# Mutating a nanobody against a Listeriaceae ABM domain-containing protein

The surface this nanobody covers, on an ABM domain-containing protein from Listeriaceae, spans helices, strands and loops, with charged side chains beside hydrophobic ones. All structures and binding effects here are computed predictions, not measurements.

Target: MKIAFGLITKFKAHPGNRKALVNILLEAATGLDKYNACIQYVVSVNEDDPDTVIVTEVWTDSGHHKASLDNEEVKAVIERAKPLIASIEKSVSMDVVGGKGL

Starting binder: QVQLQESGGGLVQAGGSLRLSCAASGRITSNITIGWFRKAPGKEREFVAAIGLSSGNTYYADSVKGRFAFSRDNAKNTVYLQMNSLKPEDTAVYYCVAIDYSHDDDGHLQLEWYWGQGTQVTVSS

Computed backbone of the complex, before any changes:
């Protein structure tokens, strides 16, 4: 039984740009505090993979997530981040069925 | 789907200036960012500067802030990078890039990169 919409995105930053990308994504996460539909927005890195940034998101539903992509503040974040991103290696939508913190 | 024509490279003495230009053609969307990357021998390609073509917002690598500045001609989809106070470490092949984004049917972000052929900038001591 689905209770929320999940999304995992694996970004590969250009060499030397991971820290800058993380900082931009953390600023984006702070801006999402005003979106009740965004339940979680978590930015993660792994020391063994120095160019990778993983973003895990949970939203009340996919419609609110999709609508957020038209928001001017979100568009501005994407614009700032794009030059630092070499590729999006994986993007996975998920049916959230439950869990601690939800 | 986006073509880029760059120009303006050359040889200049340290402390000098050059202006790079990049003209974009083809399918130009409001989401496009035009930028410059550079590749020096023995180094990784690195971000230099970018401008949102529609927004006009500019972004600079720390190593060039205060020395490099964008301007644009929206009627021609052309951006200019003014490079002042050039240093020998600025020597590189400079590539114009266009970076677009879109969303697939599931709402996943997709990025598309279009690269120019490169123009050599050489700064002599």
């Amino acid at each position: 039984m689905k209770i929320a919409f999940g999304l995992i995105t694996k970004f590969k930053a250009h060499p030397g740009n991971r820290k800058a990308l993380v900082n931009i994504l953390l600023e984006a996460a702070t801006g999402l505090d005003k979106y009740n539909a965004c339940i979680q927005y978590v930015v993660s890195v792994n020391e063994d993979d120095p160019d990778t940034v993983i973003v895990t998101e949970v939203w009340t539903d996919s419609g609110h997530h999709k609508a957020s992509l038209d928001n001017e503040e979100v568009k501005a974040v994407i614009e700032r981040a794009k030059p630092l991103i070499a590729s999006i290696e994986k993007s996975v939508s998920m049916d959230v069925v439950g869990g601690k913190g939800l | 789907q986006v073509q880029l024509q760059e120009s303006g490279g050359g040889l200049v003495q340290a402390g000098g200036s050059l202006r790079l230009s990049c003209a974009a053609s083809g399918r130009i969307t409001s989401n496009i960012t035009i930028g410059w990357f550079r590749k020096a021998p023995g180094k990784e390609r690195e971000f230099v500067a970018a401008i949102g073509l529609s927004s006009g917002n500019t972004y600079y690598a720390d190593s060039v802030k205060g020395r490099f500045a964008f301007s644009r001609d929206n009627a021609k989809n052309t951006v200019y990078l003014q490079m002042n106070s050039l240093k020998p470490e600025d020597t590189a092949v400079y590539y114009c890039v266009a970076i677009d984004y879109s969303h697939d049917d599931d709402g996943h972000l997709q990025l598309e990169w279009y690269w120019g052929q490169g123009t050599q900038v050489t700064v002599s001591s």

Numbering runs sequentially along each chain, without an antibody scheme. Mutated positions belong to the binder, and the residues they touch belong to the target. Each design is built on the best so far, the incumbent, and compared with it.

## Threonine 33 to arginine, isoleucine 99 to tryptophan

Thr33 in CDR1 hydrogen-bonds to target Lys82. Ile99 in CDR3 makes a backbone hydrogen bond with that lysine and rests against it and Pro83. Against the incumbent, the pair likely loses heavily on binding. No reliable pose emerges; two bulky replacements may crowd the lysine.

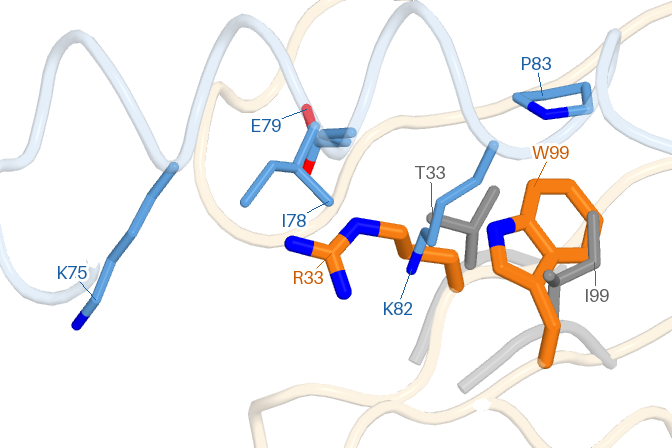
Threonine 33 to arginine and isoleucine 99 to tryptophan, overlaid on the earlier pose near target Lys82 and Pro83, with old side chains gray, new ones orange and target residues blue. These views use one predicted model apiece and draw its polar contacts as dashes; the text follows the consensus of the predictions, so the two can differ.

## Asparagine 31 to serine, isoleucine 99 to tryptophan

Asn31 in CDR1, like Ile99, makes a backbone hydrogen bond with Lys82. This variant is dropped, with far worse predicted binding. Ser31 keeps its bond, while Trp99 still packs but loses its own, suggesting that the large ring fits poorly.

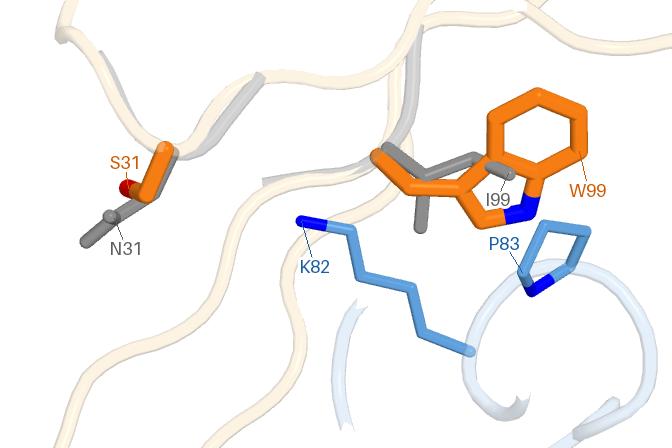
Isoleucine 99 to tryptophan and asparagine 31 to serine, by target Lys82 and Pro83.

## Tyrosine 59 to aspartate, leucine 111 to arginine

Tyr59 in CDR2 hydrogen-bonds to Glu79 and lies against it and Arg80; Leu111 in CDR3 touches Lys82, Ile85 and Ile88. These mutations are predicted to strongly disfavor binding. The pose is uncertain, but each plausibly brings like charges together.

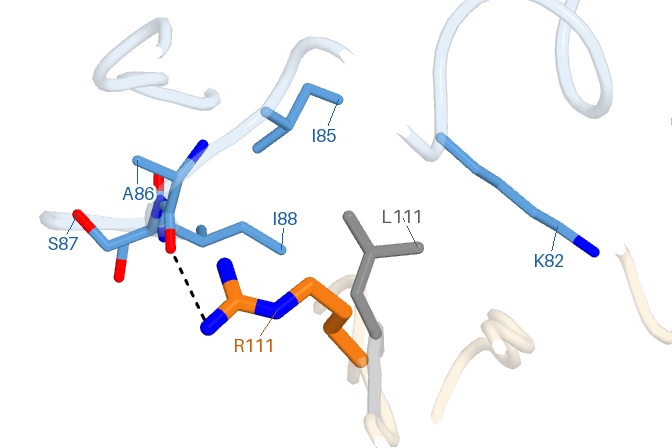
Leucine 111 to arginine, by target Lys82, Ile85 and Ile88.

## Alanine 50 to threonine, tyrosine 59 to leucine

In CDR2, Ala50 grazes Pro83, and Tyr59 engages Glu79 and Arg80. The pair likely loses to the incumbent on binding. Thr50 now packs against Pro83, but Leu59 retains only Arg80. Losing the hydrogen bond to Glu79 may outweigh the added packing.

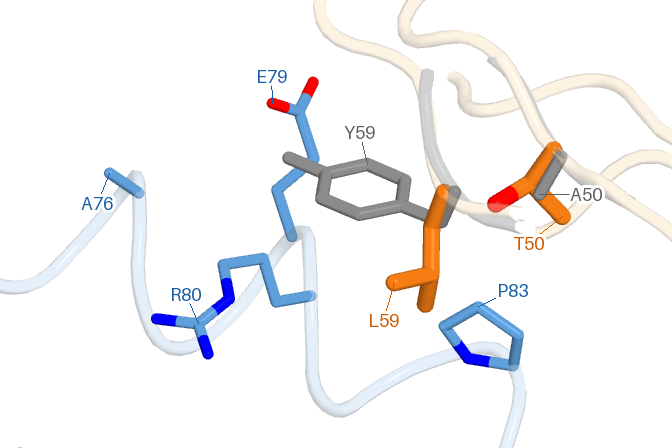
Tyrosine 59 to leucine and alanine 50 to threonine, by target Glu79, Arg80 and Pro83.

## Threonine 33 to valine, leucine 109 to glutamate

Thr33 hydrogen-bonds to Lys82, and Leu109 in CDR3 touches Ile88. Modelled binding is far worse, so the variant is dropped. Val33 offers only packing. Glu109 gains a backbone bond with Ser91 but sits near target Glu57, which probably repels it.

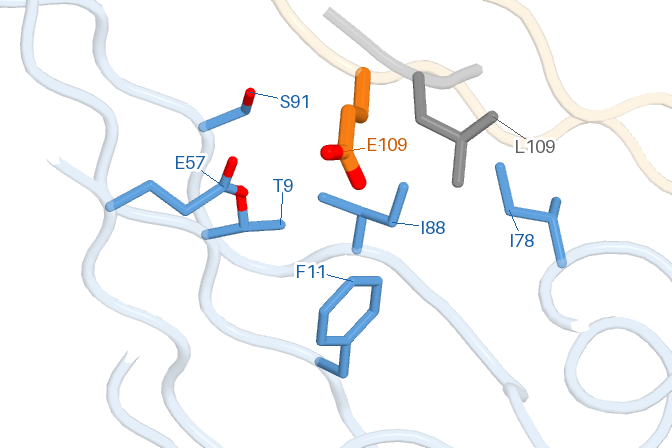
Leucine 109 to glutamate, by target Glu57, Ile88 and Ser91.

## Asparagine 31 to serine, histidine 103 to tyrosine

Asn31 has its backbone bond with Lys82, and His103 in CDR3 touches Leu69. Together the mutations favor predicted binding, giving a new incumbent. Ser31 keeps the bond, Tyr103 reaches both Leu69 and Ile78, and binder Leu109 adds target Phe11. Broader hydrophobic contact may explain the gain.

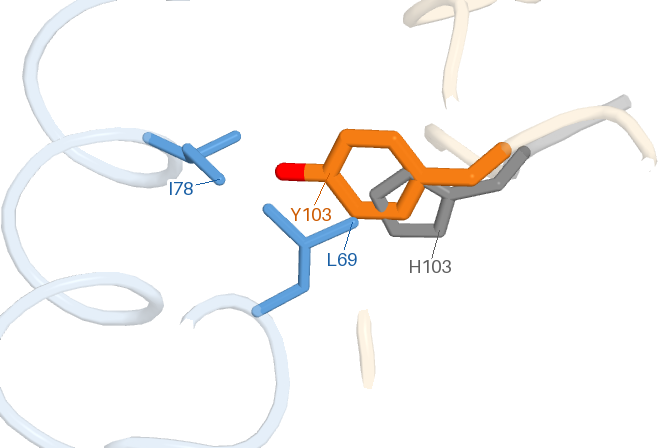
Histidine 103 to tyrosine, by target Leu69 and Ile78.

## Serine 102 to tryptophan, tyrosine 103 to phenylalanine

Ser102 has no lasting target contact, while Tyr103 covers Leu69 and Ile78. The pair likely wins on binding and becomes the incumbent. Trp102 finds no steady partner either, and Phe103 keeps the same two, so the contacts leave the gain unexplained.

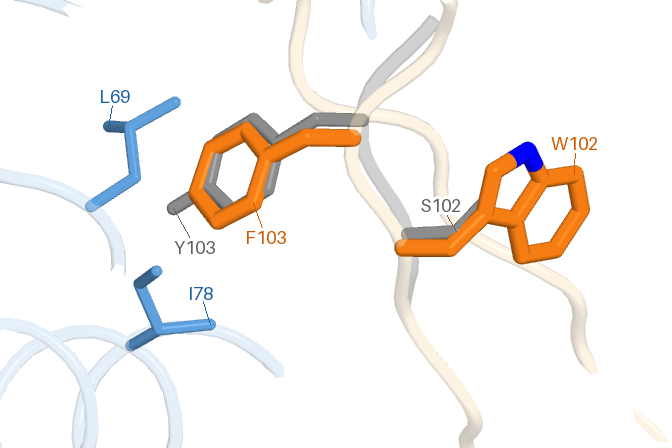
Tyrosine 103 to phenylalanine and serine 102 to tryptophan, with target Leu69 and Ile78.

## Tyrosine 101 to histidine, leucine 111 to tyrosine

Tyr101 leans on Ile78 and Lys82, and Leu111 on Lys82, Ile85 and Ile88. This variant is dropped, as expected binding falls sharply. His101 adds a hydrogen bond to Lys82, and Tyr111 bonds to the backbone of Ile85 through Ser87. However, binder Asp105 and Leu109 lose contacts, so the loop may be displaced.

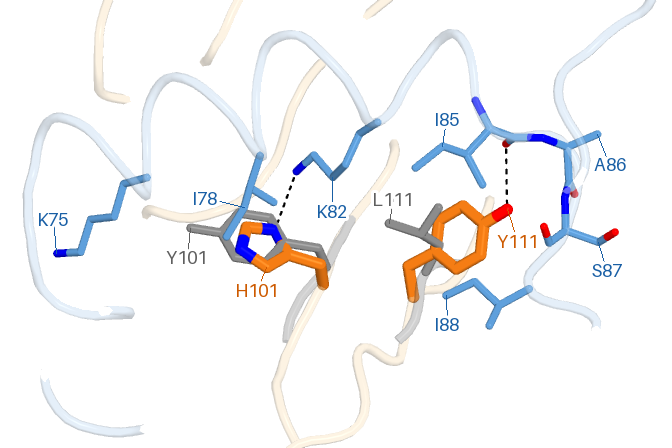
Leucine 111 to tyrosine and tyrosine 101 to histidine, by target Ile78, Lys82 and Ile85.

## Isoleucine 99 to leucine, phenylalanine 103 to tyrosine

Ile99 sits against Lys82 and Pro83, and Phe103 against Leu69 and Ile78. The mutations strongly disfavor computed binding. Both positions keep their partners, though binder Leu111 slips off target Lys82. The contacts hardly explain so large a loss.

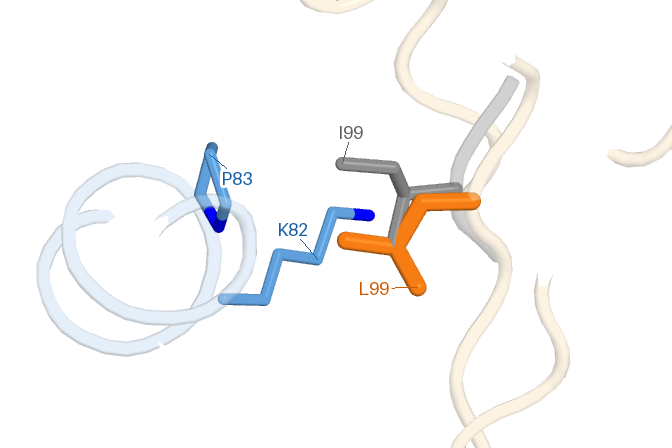
Isoleucine 99 to leucine, by target Lys82 and Pro83.

## Phenylalanine 103 to leucine, leucine 111 to phenylalanine

Phe103 spans Leu69 and Ile78, while Leu111 meets Lys82, Ile85 and Ile88. Against the incumbent, this exchange likely loses badly on binding. Leu103 trades Ile78 for His65 and Lys66, Phe111 adds Ile78, and binder Leu109 loses target Phe11 and Ile78. Moving the ring seems to upset the loop's packing.

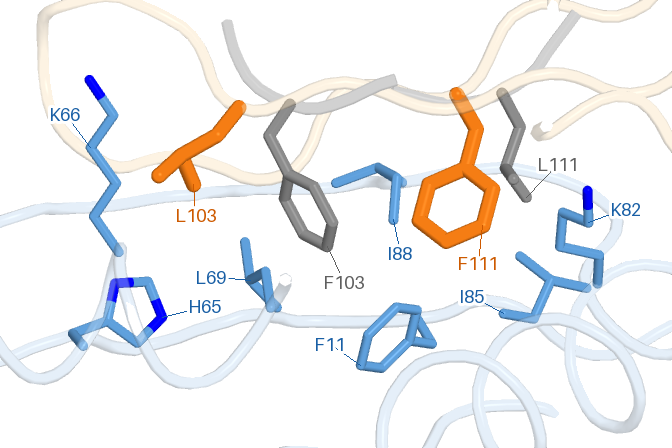
Leucine 111 to phenylalanine and phenylalanine 103 to leucine, by target Leu69, Ile85 and Ile88.

## Aspartate 105 to glutamate, leucine 109 to isoleucine

Asp105 makes a backbone bond with Lys66, and Leu109 touches Phe11, Ile78 and Ile88. The variant is predicted to bind worse and is dropped. Glu105 loses the bond, and Ile109 keeps only Phe11. Shape apparently matters even when chemistry is conserved.

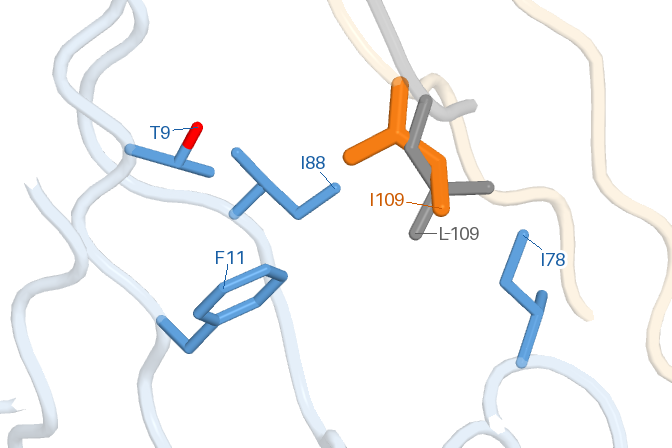
Leucine 109 to isoleucine, by target Phe11, Ile78 and Ile88.

## Isoleucine 99 to valine, glycine 107 to proline

Ile99 engages Lys82 and Pro83, while Gly107 skims His65, Lys66 and Leu69. These mutations strongly disfavor modelled binding. Val99 loses Pro83 and the backbone bond with Lys82, and Pro107 meets Phe5. A shorter side chain, a stiffer loop or both could be responsible.

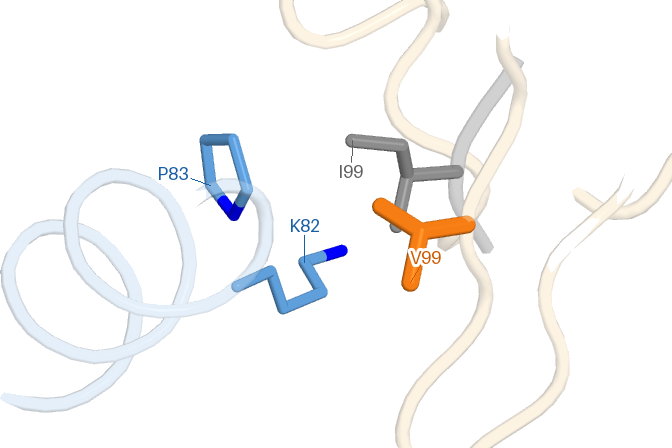
Isoleucine 99 to valine, by target Lys82 and Pro83.

## Isoleucine 99 to leucine, phenylalanine 103 to isoleucine

Ile99 contacts Lys82 and Pro83, and Phe103 bridges Leu69 and Ile78. The pair likely loses to the incumbent on binding. Leu99 keeps its partners, but Ile103 touches only Leu69, suggesting that reaching Ile78 takes a large ring.

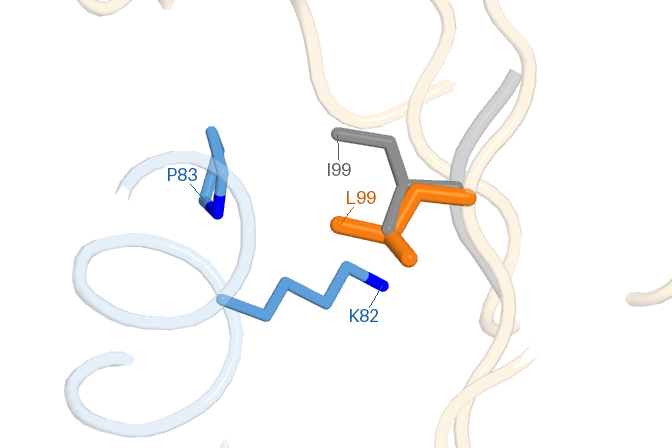
Isoleucine 99 to leucine, beside target Lys82 and Pro83.

## Threonine 33 to serine, tyrosine 101 to serine

Thr33 bonds to and packs against Lys82, and Tyr101 covers Ile78 and Lys82. This variant is a keeper: predicted to bind better, it becomes the incumbent. Ser33 makes little contact, but Ser101 hydrogen-bonds to Lys82. Binder Phe103 gains target Val74, and binder Trp113 bonds to the target's Ile85 backbone. Less bulk around the lysine may let CDR3 settle.

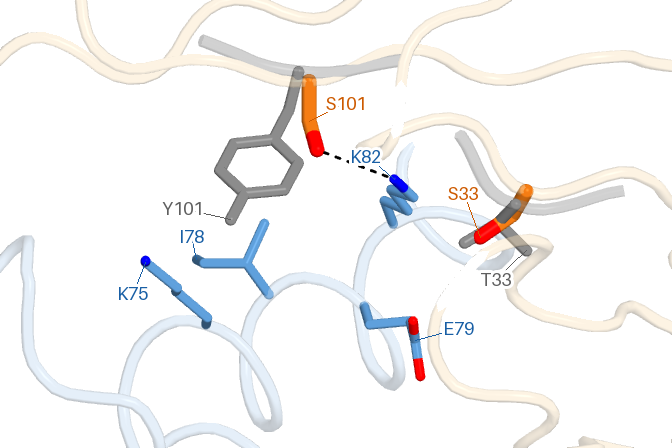
Tyrosine 101 to serine and threonine 33 to serine, by target Ile78, Glu79 and Lys82.

## Isoleucine 99 to threonine, histidine 108 to tyrosine

Ile99 holds Lys82 and Pro83, while His108 touches Ser91 and hydrogen-bonds to Ser93 on a target strand. The mutations are expected to strongly disfavor binding. Tyr108 adds Leu7 and Val92, but Thr99 loses Pro83 and its backbone bond with Lys82, which may matter more.

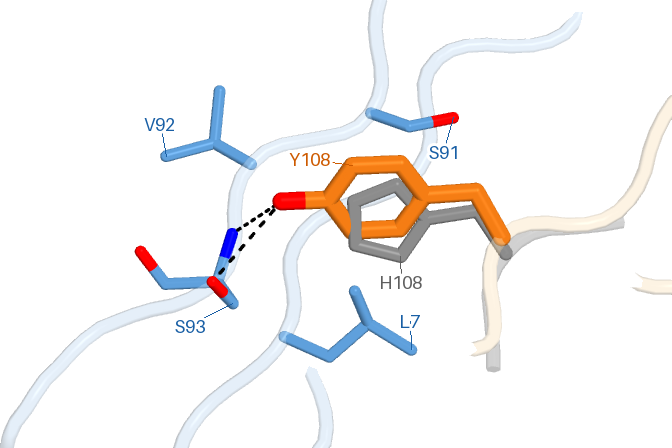
Histidine 108 to tyrosine, by target Leu7, Ser91, Val92 and Ser93.

## Serine 33 to threonine, leucine 109 to proline

Ser33 brushes Glu79 and Lys82, and Leu109 sits among Phe11, Ile78 and Ile88. Against the incumbent, the pair likely loses heavily on binding. Thr33 regains its Lys82 bond, but binder Ile99 loses its own, and Pro109 touches only Thr9 and Ile88. Proline probably fills this hydrophobic patch poorly.

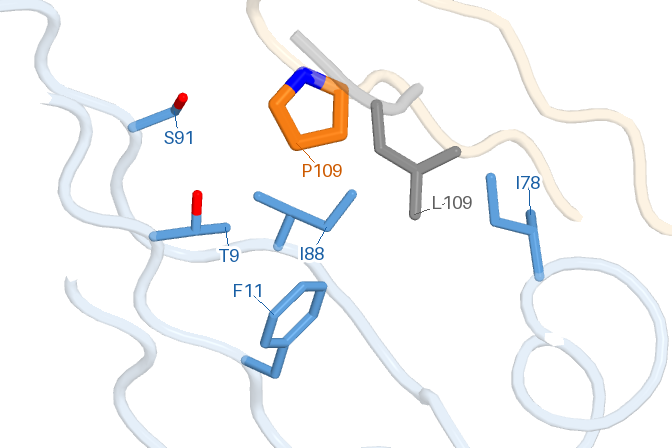
Leucine 109 to proline, by target Thr9, Phe11, Ile78 and Ile88.

## Aspartate 106 to glutamine, tryptophan 113 to phenylalanine

Asp106 grazes Lys66 and Ser93; Trp113 touches His14 and Pro83 and bonds to the Ile85 backbone. The variant shows no clear gain or loss in predicted binding, so the incumbent stays. Gln106 remains peripheral, and Phe113 packs against Ala86 instead, perhaps offsetting the lost contacts.

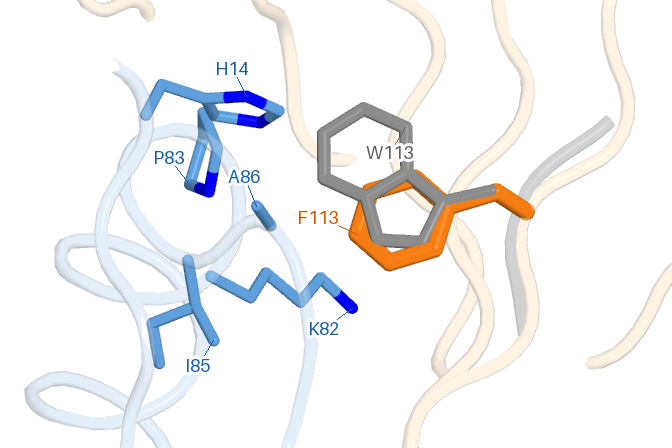
Tryptophan 113 to phenylalanine, by target His14, Pro83, Ile85 and Ala86.

## Serine 33 to glutamine, glycine 52 to alanine

Ser33 lightly contacts Glu79 and Lys82, and Gly52 in CDR2 just reaches Glu79. These mutations disfavor computed binding. Gln33 bonds to the Glu79 backbone and meets Lys82 and Pro83, while Ala52 packs against Glu79. Binder Ile99 loses its Lys82 bond, possibly through crowding.

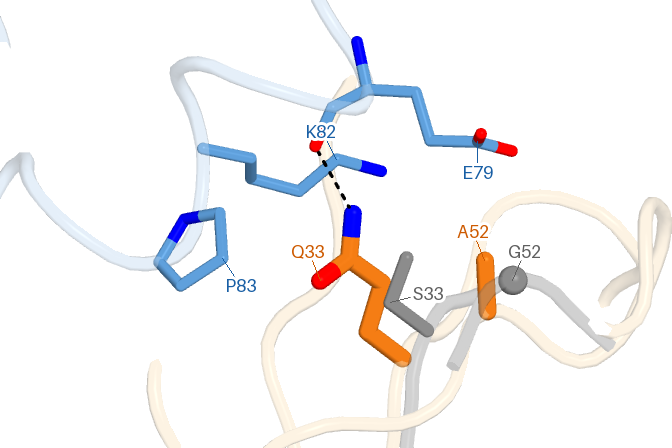
Serine 33 to glutamine and glycine 52 to alanine, by target Glu79, Lys82 and Pro83.

## What this target wants

The best design carries asparagine 31 to serine, threonine 33 to serine, tyrosine 101 to serine, serine 102 to tryptophan and histidine 103 to phenylalanine. It is predicted to bind far better than the start, with a confidently modelled interface.

Final binder: QVQLQESGGGLVQAGGSLRLSCAASGRITSSISIGWFRKAPGKEREFVAAIGLSSGNTYYADSVKGRFAFSRDNAKNTVYLQMNSLKPEDTAVYYCVAIDSWFDDDGHLQLEWYWGQGTQVTVSS

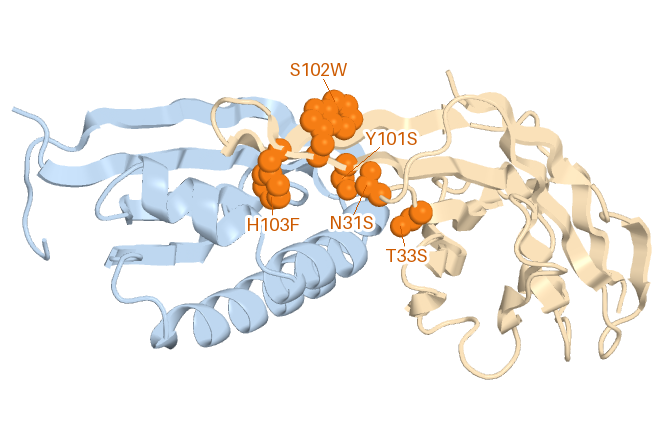
The final complex, with the target pale blue, the binder pale orange and side chains that differ from the start as orange spheres.

Because mutations come in pairs, preferences at single positions are inferences. Around target Lys82, the predictions favor small polar residues at binder positions 31, 33 and 101, beside isoleucine at 99; every design replacing that isoleucine fares worse. Target Glu79 takes hydrogen bonds from binder Ser55, Asn57 and Tyr59.

On the hydrophobic surface, they favor an aromatic ring at binder position 103 over target Leu69, Val74 and Ile78, and leucines at 109 and 111 over target Phe11, Ile78, Ile85 and Ile88. Binder positions 106 and 113 appear to tolerate similar side chains.

The predictions argue against placing like charges together, adding bulk around target Lys82, and putting rings at binder position 111 or proline at 107 or 109. Extra contacts seem to help little when they disturb the central packing of CDR3.